The target, a polyketide cyclase from Ectothiorhodospiraceae, has the sequence: MVKTSATAMIRRPTPVVFSFVVDDFVHNYPRWSPEVKSLKPLSEGPLVKGWRGRQMRVDQGRRTTTDFEVVALEPHEHIGFQGVKDPYYIDFWFTAEGDGITRLTFRFELGQLGLAFRPFEKLITHAVQTGVDRVARNLKQLVESETPDPARAPSGEQ

The starting binder, an antibody Fv, has the sequence: VH: EVQLVESGAEVKKPGSSVKVSCKASGGTFKYFAISWVRQAPGQGLEWMGRIIIIINQARYAQKFQGRVTITADESTSTAYMELSSLRSEDTAVYYCARVDLTGKIPALQYWGQGTTVTVSS VL: QSALTQPASVSGSLGQSVTISCTGTSSNVGGEYGVSWYQQHPGKAPNLMIYDTDPPSGVSNRFSGSKSGNTASLTISGLQAEDEADYYCSSLDSNLDYVFGGGTKLTVL

Here is the predicted structure of the unmutated complex.
């Protein structure tokens, strides 16, 4: 199983980070993952467990169209996605670190490689990890540049 | 039924390029690694490179680096090998061969029928 | 200039056994991956006969493989006329690149 994760320390409170990722998902997903060229909700309303979307991605020239489903949602703590026809898993974990800082953990998992292919699994994991690291960096950059942070008022106050 | 079907024979002039196709059936294409192996007349098998479909990553044997490009199209389950700056020593049969990364055998289990490329003087 | 060394030819009589050697390095044959063996009849694509020690499904168990250090061997028992062909060894190297031997012509007498 290919297992990858990355962590970002985002200088915003957990509800702000969660809202950017989850409440505004349809608008923001293509922005932290520019590989997403088309994103269509297949369910009405906000993200809830069972919500489905359809995405078309181009990853280094690889064009795919896939459906995915929200399989876990814990407000301000966690959202999980699973591919509908393809056994991949995505998780966002949001952990308060104090001082208006959120530790965002992004995890991607892909299964179904044979045991004899462990060396190829390492190669694929390395390639996937590069993209996972970029997502974490992009999310930090976007959230910090585009959301207010009352905990980070300008130092001229004191 | 697992099959790899290659495009037809080609006659090329020196300095031109050739692009050979390999259509795969059976199994799930994105879980394939597809290699290209050539064989000059009376000679042995020579690995040219491979593509790992699920990450769209190609790797080439050093001898062919800079002249070969291997790509894939998941919508048609087809891999391609393009060899540029052709010379007479590139006259060979070009095979595609595949490995299913979800399977048990990390060897080239299934082969195309071969594509004869002749580079005329 | 094959990466792996095989004898140019071997021969054996009907019903007997023959062994074909394949010598490489610690980065390929001597590494962690099994050696594969391919049979090729004239005008045909190669056919996988052995990965590591055993034939894949649909291939006779008259074919077997072994490895010691940097040398692998293909053994064909109970030789039949249709075994007359070219045989290639191959291995994944430490870069996950396939490397091939130069081939061995088997003649059945």
């Amino acid at each position: 199983m290919v297992k990858t994760s990355a962590t970002a320390m985002i200088r915003r409170p957990t509800p702000v980070v969660f809202s950017f990722v989850v409440d505004d998902f349809v608008h923001n997903y293509p922005r932290w993952s520019p590989e997403v060229k088309s994103l269509k909700p297949l369910s009405e309303g906000p993200l809830v467990k069972g919500w489905r979307g359809r995405q078309m991605r181009v990853d280094q020239g690889r064009r795919t169209t896939t459906d995915f489903e929200v399989v876990a949602l814990e407000p301000h703590e966690h959202i999980g996605f699973q591919g509908v026809k393809d056994p991949y898993y995505i998780d966002f974990w949001f952990t308060a670190e104090g001082d208006g800082i959120t530790r965002l953990t992004f995890r991607f998992e892909l299964g179904q490689l044979g045991l004899a292919f462990r060396p190829f699994e390492k190669l694929i994991t390395h390639a996937v990890q590069t993209g996972v690291d970029r997502v974490a960096r992009n999310l930090k950059q976007l959230v910090e540049s585009e959301t207010p942070d009352p905990a980070r008022a300008p130092s001229g106050e004191q | 039924e697992v099959q790899l079907v290659e495009s037809g024979a080609e006659v090329k002039k020196p300095g031109s390029s050739v692009k050979v196709s390999c259509k795969a059936s059976g199994g799930t294409f994105k879980y394939f690694a597809i290699s290209w192996v050539r064989q000059a007349p009376g000679q042995g098998l020579e690995w040219m490179g491979r593509i790992i479909i699920i990450i769209n990553q190609a790797r080439y044997a050093q001898k062919f680096q800079g002249r070969v490009t291997i790509t894939a199209d998941e919508s048609t389950s087809t891999a391609y090998m393009e060899l540029s700056s052709l010379r007479s020593e590139d006259t060979a049969v070009y095979y595609c061969a595949r490995v299913d990364l979800t399977g048990k055998i990390p060897a080239l289990q299934y082969w195309g029928q071969g594509t004869t490329v002749t580079v005329s003087s | 200039q094959s990466a792996l060394t095989q004898p140019a030819s071997v021969s054996g009589s009907l019903g007997q056994s023959v062994t074909i050697s394949c010598t490489g390095t610690s980065s390929n044959v001597g590494g962690e991956y099994g050696v594969s063996w391919y049979q090729q009849h004239p005008g045909k694509a190669p056919n996988l006969m052995i990965y590591d020690t055993d034939p894949p499904s649909g291939v006779s168990n008259r074919f077997s493989g072994s490895k010691s250090g940097n040398t692998a061997s293909l053994t064909i028992s109970g030789l039949q006329a249709e075994d007359e062909a070219d045989y290639y060894c191959s291995s994944l190297d430490s870069n996950l690149d396939y490397v091939f031997g130069g081939g061995t012509k088997l003649t059945v007498l």

The site combines a largely hydrophobic helical stretch of the target, from L115 to A127, with neighbouring strands and loops bearing Q60, R62, D86 and L110. At the outset, CDR-H2 spans both parts, while CDR-H3 and the light chain gather around F117, P119 and F120. Binder residues are marked HC (heavy chain) or LC (light chain) and numbered sequentially along each chain; unmarked residues belong to the target.

Each design is compared with its parent, the best design so far. All structures and binding effects are predictions from computer-generated interfaces, and none has been measured.

## Design 1: HC I54→W

With HC I54→W in place, the modelled binder appears roughly to match the parent. This CDR-H2 isoleucine lies against L110 and I124 and hydrogen-bonds to R62 through its backbone. Tryptophan keeps these contacts and also reaches V2, F108, F117 and V128. Meanwhile, CDR-H3 gains backbone bonds to L115 and A116 but loses some packing against F117. The gains and losses may offset each other, and the mutation is not kept.

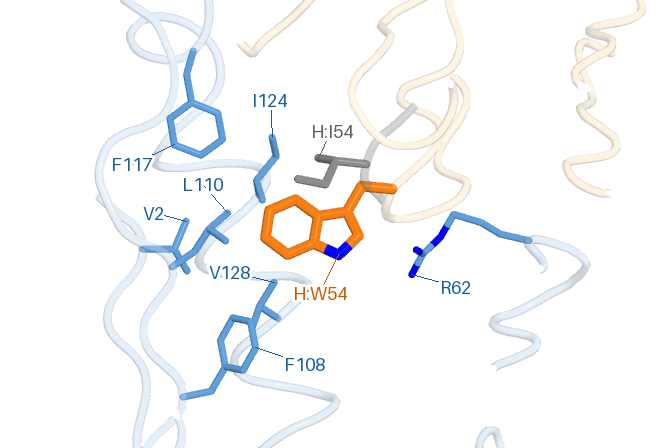
HC I54→W among V2, R62, F108, L110, F117, I124 and V128, with the old side chain in gray, the new in orange and target residues in blue. Throughout, dashed lines are the polar contacts of just the one model drawn; the text counts only contacts that most of the models share.

## Design 2: HC N56→Q

Here HC N56→Q lowers predicted binding. The asparagine, also in CDR-H2, rests against R62 and hydrogen-bonds to the backbone of Q60. Glutamine retains the packing but loses the bond, probably because its extra methylene carries the amide out of position. The parent stands.

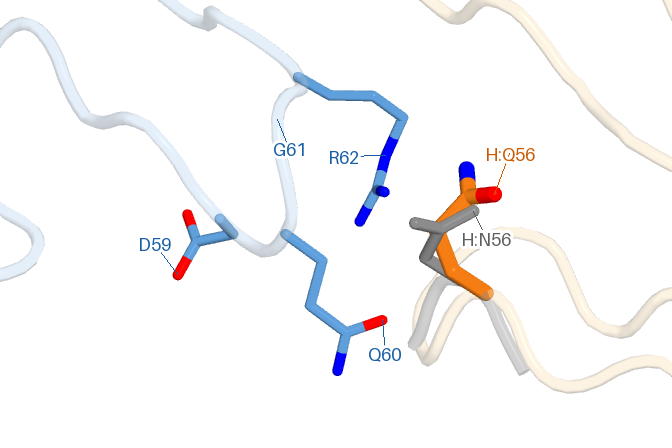
HC N56→Q beside D59, Q60, G61 and R62.

## Design 3: LC L92→I

Given LC L92→I, the model expects improved binding. Moving the side-chain branch toward the backbone shifts this CDR-L3 contact from F120 to P119. CDR-H3 adjusts as well: HC V99, HC L101 and HC P106 leave F117, HC P106 meets P119, and HC G103 forms backbone hydrogen bonds with L115 and A116. Those bonds also appear in design 1 without benefit, so the closer fit around P119 may be what matters. This design becomes the parent.

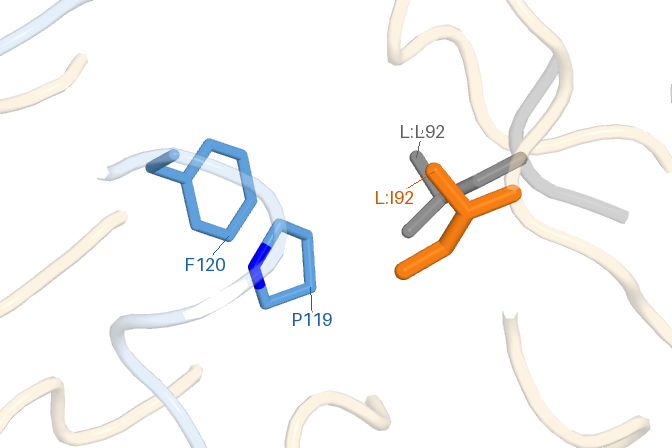
LC L92→I next to P119 and F120.

## Design 4: HC Q57→T

For binding to the target, HC Q57→T is predicted to be harmful. In the parent, this CDR-H2 glutamine leans on L123, whereas the shorter threonine only grazes Q60. CDR-H3 also returns toward its earlier arrangement, giving up P119 and the HC G103 bonds. Renewed packing against L110 and F117 apparently fails to compensate, and the glutamine stays.

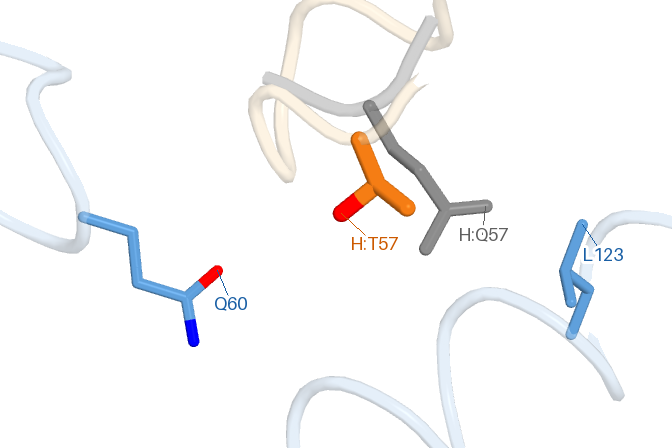
HC Q57→T with Q60 and L123.

## Design 5: HC Y31→V and HC I105→P

With HC Y31→V and HC I105→P in place, the binder is predicted to fall far short of the parent. The CDR-H1 tyrosine covers P87 and L113, while the CDR-H3 isoleucine makes only marginal contact with A116. The variant cannot be placed reliably on the target, so its contacts are unknown. Losing the aromatic ring or constraining CDR-H3 with proline could each be responsible, and both mutations are dropped.

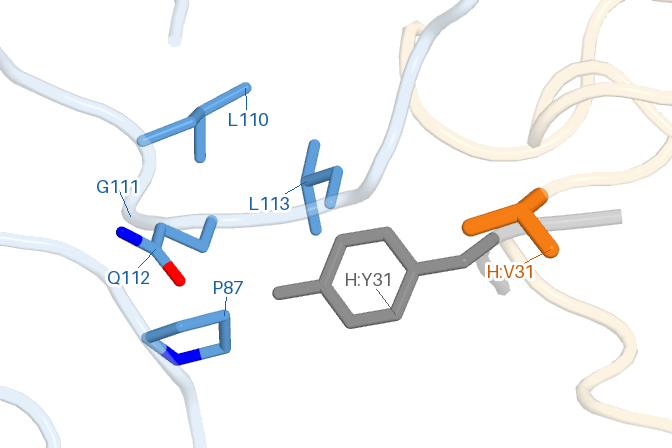
HC Y31→V near P87, L110, G111, Q112 and L113.

## Design 6: LC L96→A

Here LC L96→A raises computed binding. The CDR-L3 leucine touches P119, F120 and L123, of which alanine retains only F120. However, LC Y33 now lies against R118 and hydrogen-bonds to its backbone, and HC A33 reaches F120. HC R50 and HC Q57 lose their packing against F120 and L123, respectively. A smaller side chain plausibly lets the helix settle toward CDR-L1 and CDR-H1. The mutation is carried forward alongside LC L92→I.

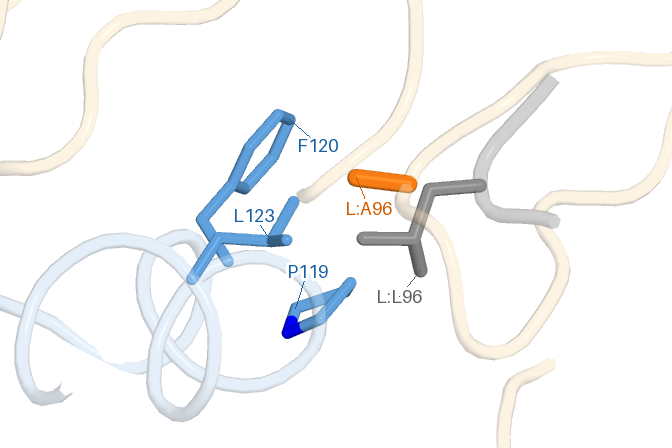
LC L96→A facing P119, F120 and L123.

## Design 7: HC P106→W

Given HC P106→W, the model expects essentially unaltered binding. The CDR-H3 proline contacts A116 and P119, while tryptophan, despite its size, contacts only P119. The large ring seems to be accommodated without finding any new surface, and the parent is retained.

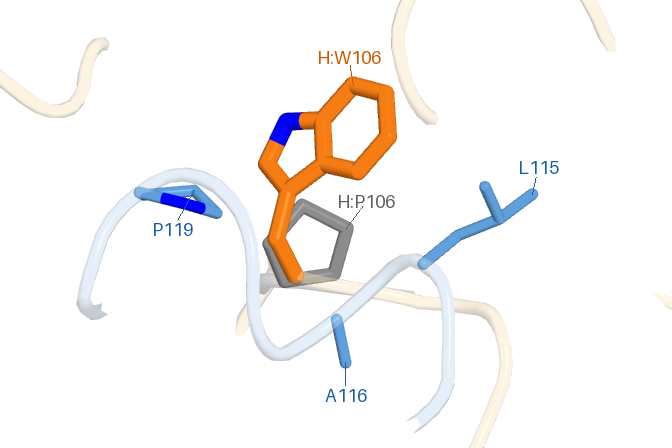
HC P106→W alongside L115, A116 and P119.

## Design 8: HC L101→F

For predicted binding, HC L101→F is of little consequence. Both residues touch F120 and join the CDR-H3 backbone to that of G114 by a hydrogen bond. Phenylalanine adds F117 and I124, while HC I52 loses L123. As in design 1, wider hydrophobic contact brings no clear advantage, so the leucine remains.

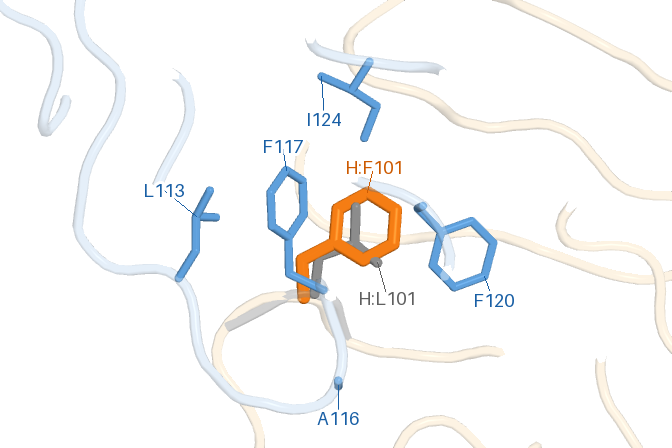
HC L101→F among L113, A116, F117, F120 and I124.

## Design 9: HC N56→E and HC G103→A

With HC N56→E and HC G103→A in place, the modelled binder appears to underperform the parent. Glutamate lies against D59, Q60 and R62 and forms a salt bridge with R62. However, the hydrogen bond to Q60 disappears, as does one between the HC I53 backbone and R62. Alanine preserves the glycine's backbone bonds to L115 and A116. The parallel with design 2 points toward the loss of asparagine, although neither mutation is tested alone. Neither is kept.

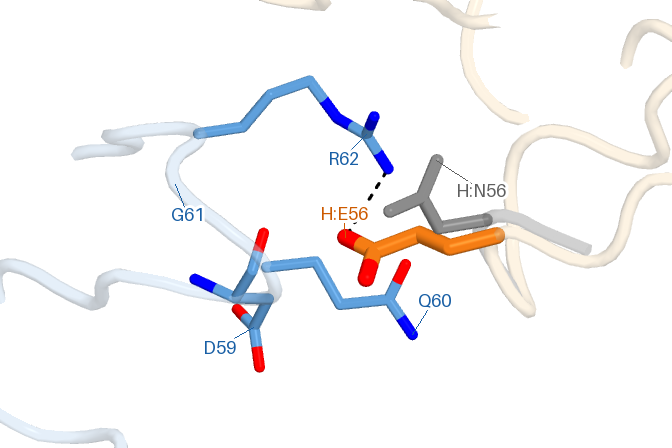
HC N56→E beside D59, Q60, G61 and R62.

## Design 10: LC Y33→E

Here LC Y33→E weakens predicted binding. The CDR-L1 tyrosine lies along R118 and P119 and bonds to the backbone of R118. Glutamate still touches P119 but exchanges the other interactions for a salt bridge with R118, and HC Y31 loses contact with L110. The charge pair may not repay the cost of shedding water and losing the ring, and the tyrosine is retained.

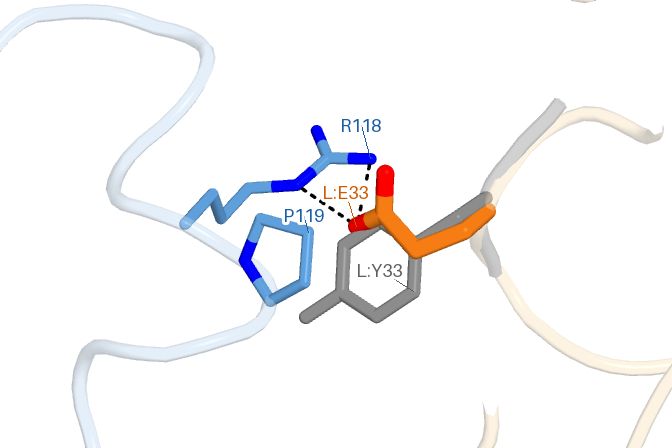
LC Y33→E next to R118 and P119.

## Design 11: HC D100→M

Given HC D100→M, the model expects greatly diminished binding. Both residues merely brush A116, so direct contact does not explain the result. Elsewhere, packing against L110, A127 and R62 is reduced, while CDR-H3 gains contact with F120 and HC N56 bonds to the D59 backbone. Such scattered changes suggest that the aspartate helps shape CDR-H3 and thereby orient the binder. The mutation is discarded.

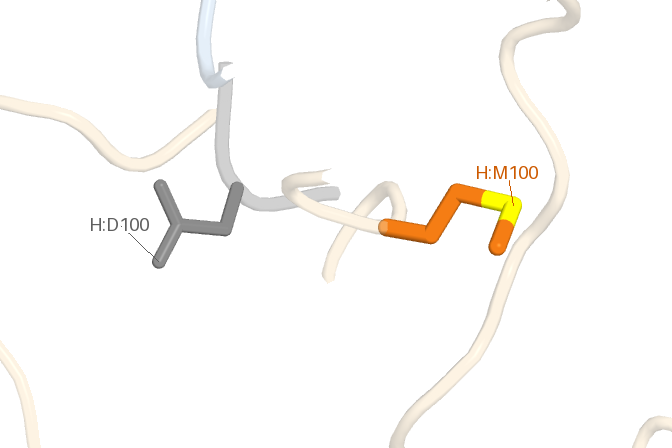
HC D100→M, with the parent superimposed on the new pose and no target residue near enough to be drawn.

## Design 12: HC R50→Y

For binding to the target, HC R50→Y is computed to be detrimental. In the parent, this CDR-H2 arginine only skims F120 and L123. Tyrosine packs directly against F120, but LC A96 loses that same residue, HC Y31 leaves L110, and HC E74 no longer rests against R62. The ring may crowd F120 and disturb the wider fit, and the arginine stays.

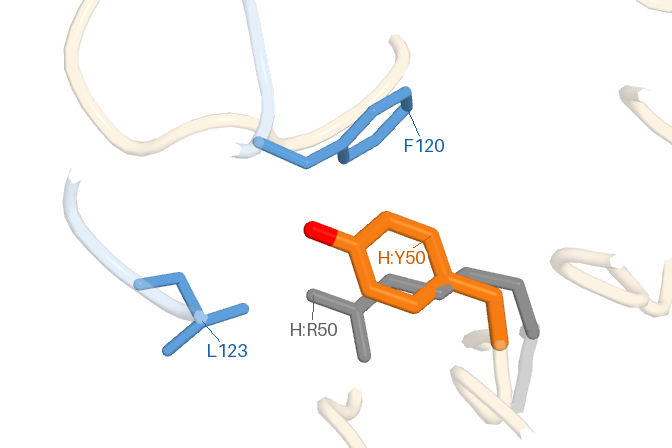
HC R50→Y near F120 and L123.

## Design 13: HC G103→L and HC K104→L

With HC G103→L and HC K104→L in place, the binder is predicted to underperform the parent by a wide margin. The glycine supplies backbone bonds to L115 and A116, which the lysine scarcely reaches. No trustworthy pose emerges for the variant. Adjacent leucines might obstruct the close approach of CDR-H3 or alter its shape, but their effects cannot be separated. The parent is unchanged.

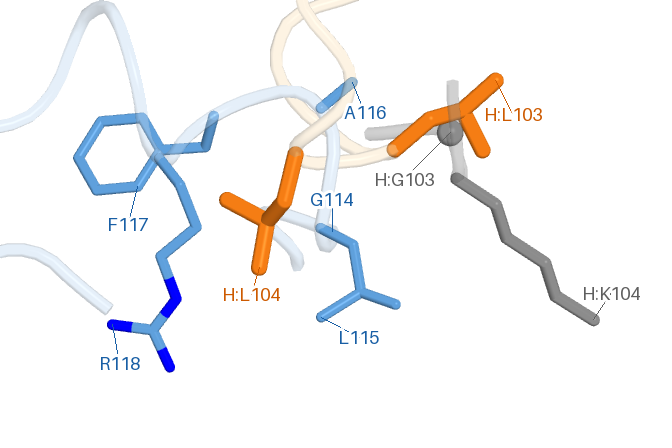
HC G103→L and HC K104→L, overlaid on the parent's pose beside G114, L115, A116, F117 and R118.

## Design 14: HC A33→L and HC D100→F

Here HC A33→L and HC D100→F together sharply lower predicted binding. In the parent, the CDR-H1 alanine meets F120 and the aspartate lies at the edge of A116; the variant's placement is too uncertain to assign contacts. Design 11 suggests that losing the aspartate could suffice, which leaves the effect of leucine unresolved. Both mutations are set aside.

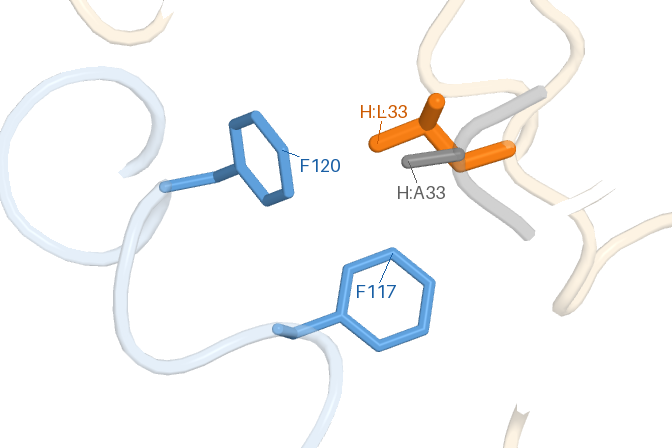
HC A33→L facing F117 and F120.

## Design 15: HC A33→P

Given HC A33→P, the model expects much weaker binding. Proline keeps F120 and adds F117, but CDR-H3 loses the backbone bonds from HC L101 to G114 and from HC G103 to L115. HC V99 and HC P106 also replace HC L101 against F120. Proline, which is rigid and lacks an amide hydrogen, may distort CDR-H1 and displace the neighbouring loop. It is not adopted.

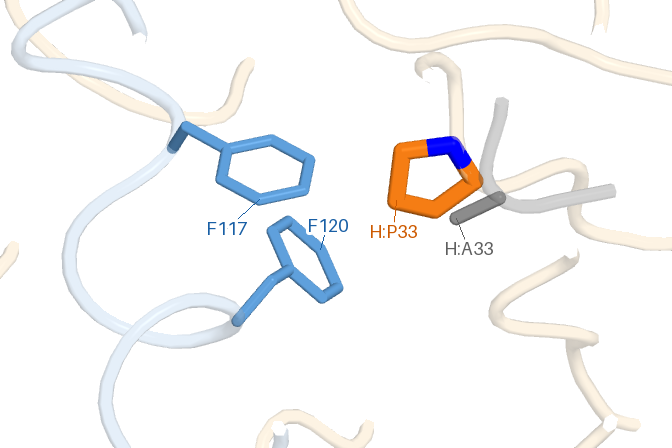
HC A33→P with F117 and F120.

## Design 16: HC Y31→F and HC A33→V

For binding to the target, HC Y31→F and HC A33→V are jointly predicted to be beneficial. The contact partners do not change: phenylalanine covers P87, L110 and L113 as tyrosine does, and valine meets F120 as alanine does. Removing a hydroxyl beside a nonpolar patch could help, as could filling more space beside F120, but neither mutation can be credited alone. Both are kept.

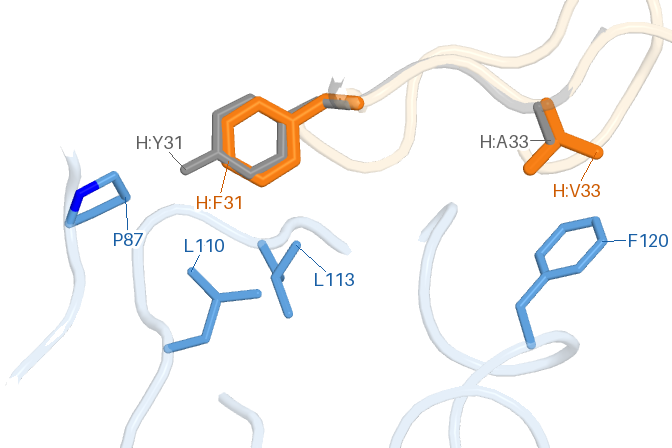
HC Y31→F and HC A33→V with P87, L110, L113 and F120.

## What the predictions favor

Design 16 is the best overall, combining LC L92→I, LC L96→A, HC Y31→F and HC A33→V. Its interface is modelled with confidence, and its predicted binding is far better than that of the starting binder.

Its sequence is: VH: EVQLVESGAEVKKPGSSVKVSCKASGGTFKFFVISWVRQAPGQGLEWMGRIIIIINQARYAQKFQGRVTITADESTSTAYMELSSLRSEDTAVYYCARVDLTGKIPALQYWGQGTTVTVSS VL: QSALTQPASVSGSLGQSVTISCTGTSSNVGGEYGVSWYQQHPGKAPNLMIYDTDPPSGVSNRFSGSKSGNTASLTISGLQAEDEADYYCSSIDSNADYVFGGGTKLTVL

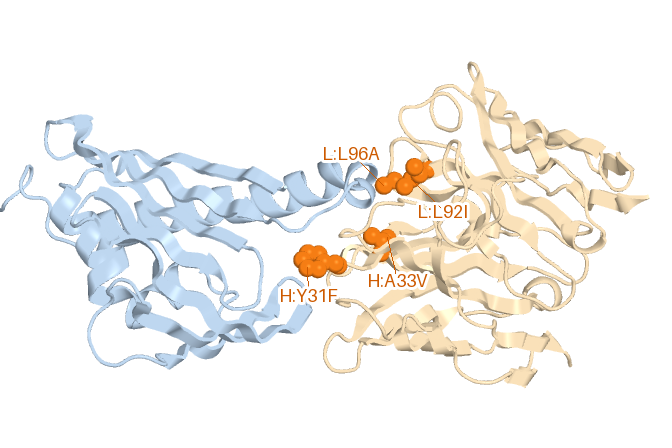
The final complex, with the target in pale blue, the binder in pale orange and the mutated side chains as orange spheres.

The predictions favor a close hydrophobic fit around P119 and F120, with isoleucine at LC 92, a small residue at LC 96 and a compact one other than proline at HC 33. HC I52 and HC I55 extend this surface over L123, I124 and A127. An aromatic ring appears to suit HC 31, against P87, L110 and L113, and tyrosine suits LC 33, beside R118.

Around this core, the favored designs hydrogen-bond to the target's backbone: HC N56 to Q60, HC L101 to G114, and HC G103 to L115 and A116. They also retain HC D100, despite its minimal contact, along with HC R50 and HC Q57. Salt bridges from HC K30 to D86 and from HC E74 to R62 persist, although their value is untested.

The predictions argue against trading hydrogen bonds to the backbone for new salt bridges, and against mutations likely to reshape CDR-H3. Larger aromatics at HC 54, HC 101 and HC 106 are tolerated without clear gain; the computed improvements all come from modest changes in the size, shape or polarity of residues already at the interface.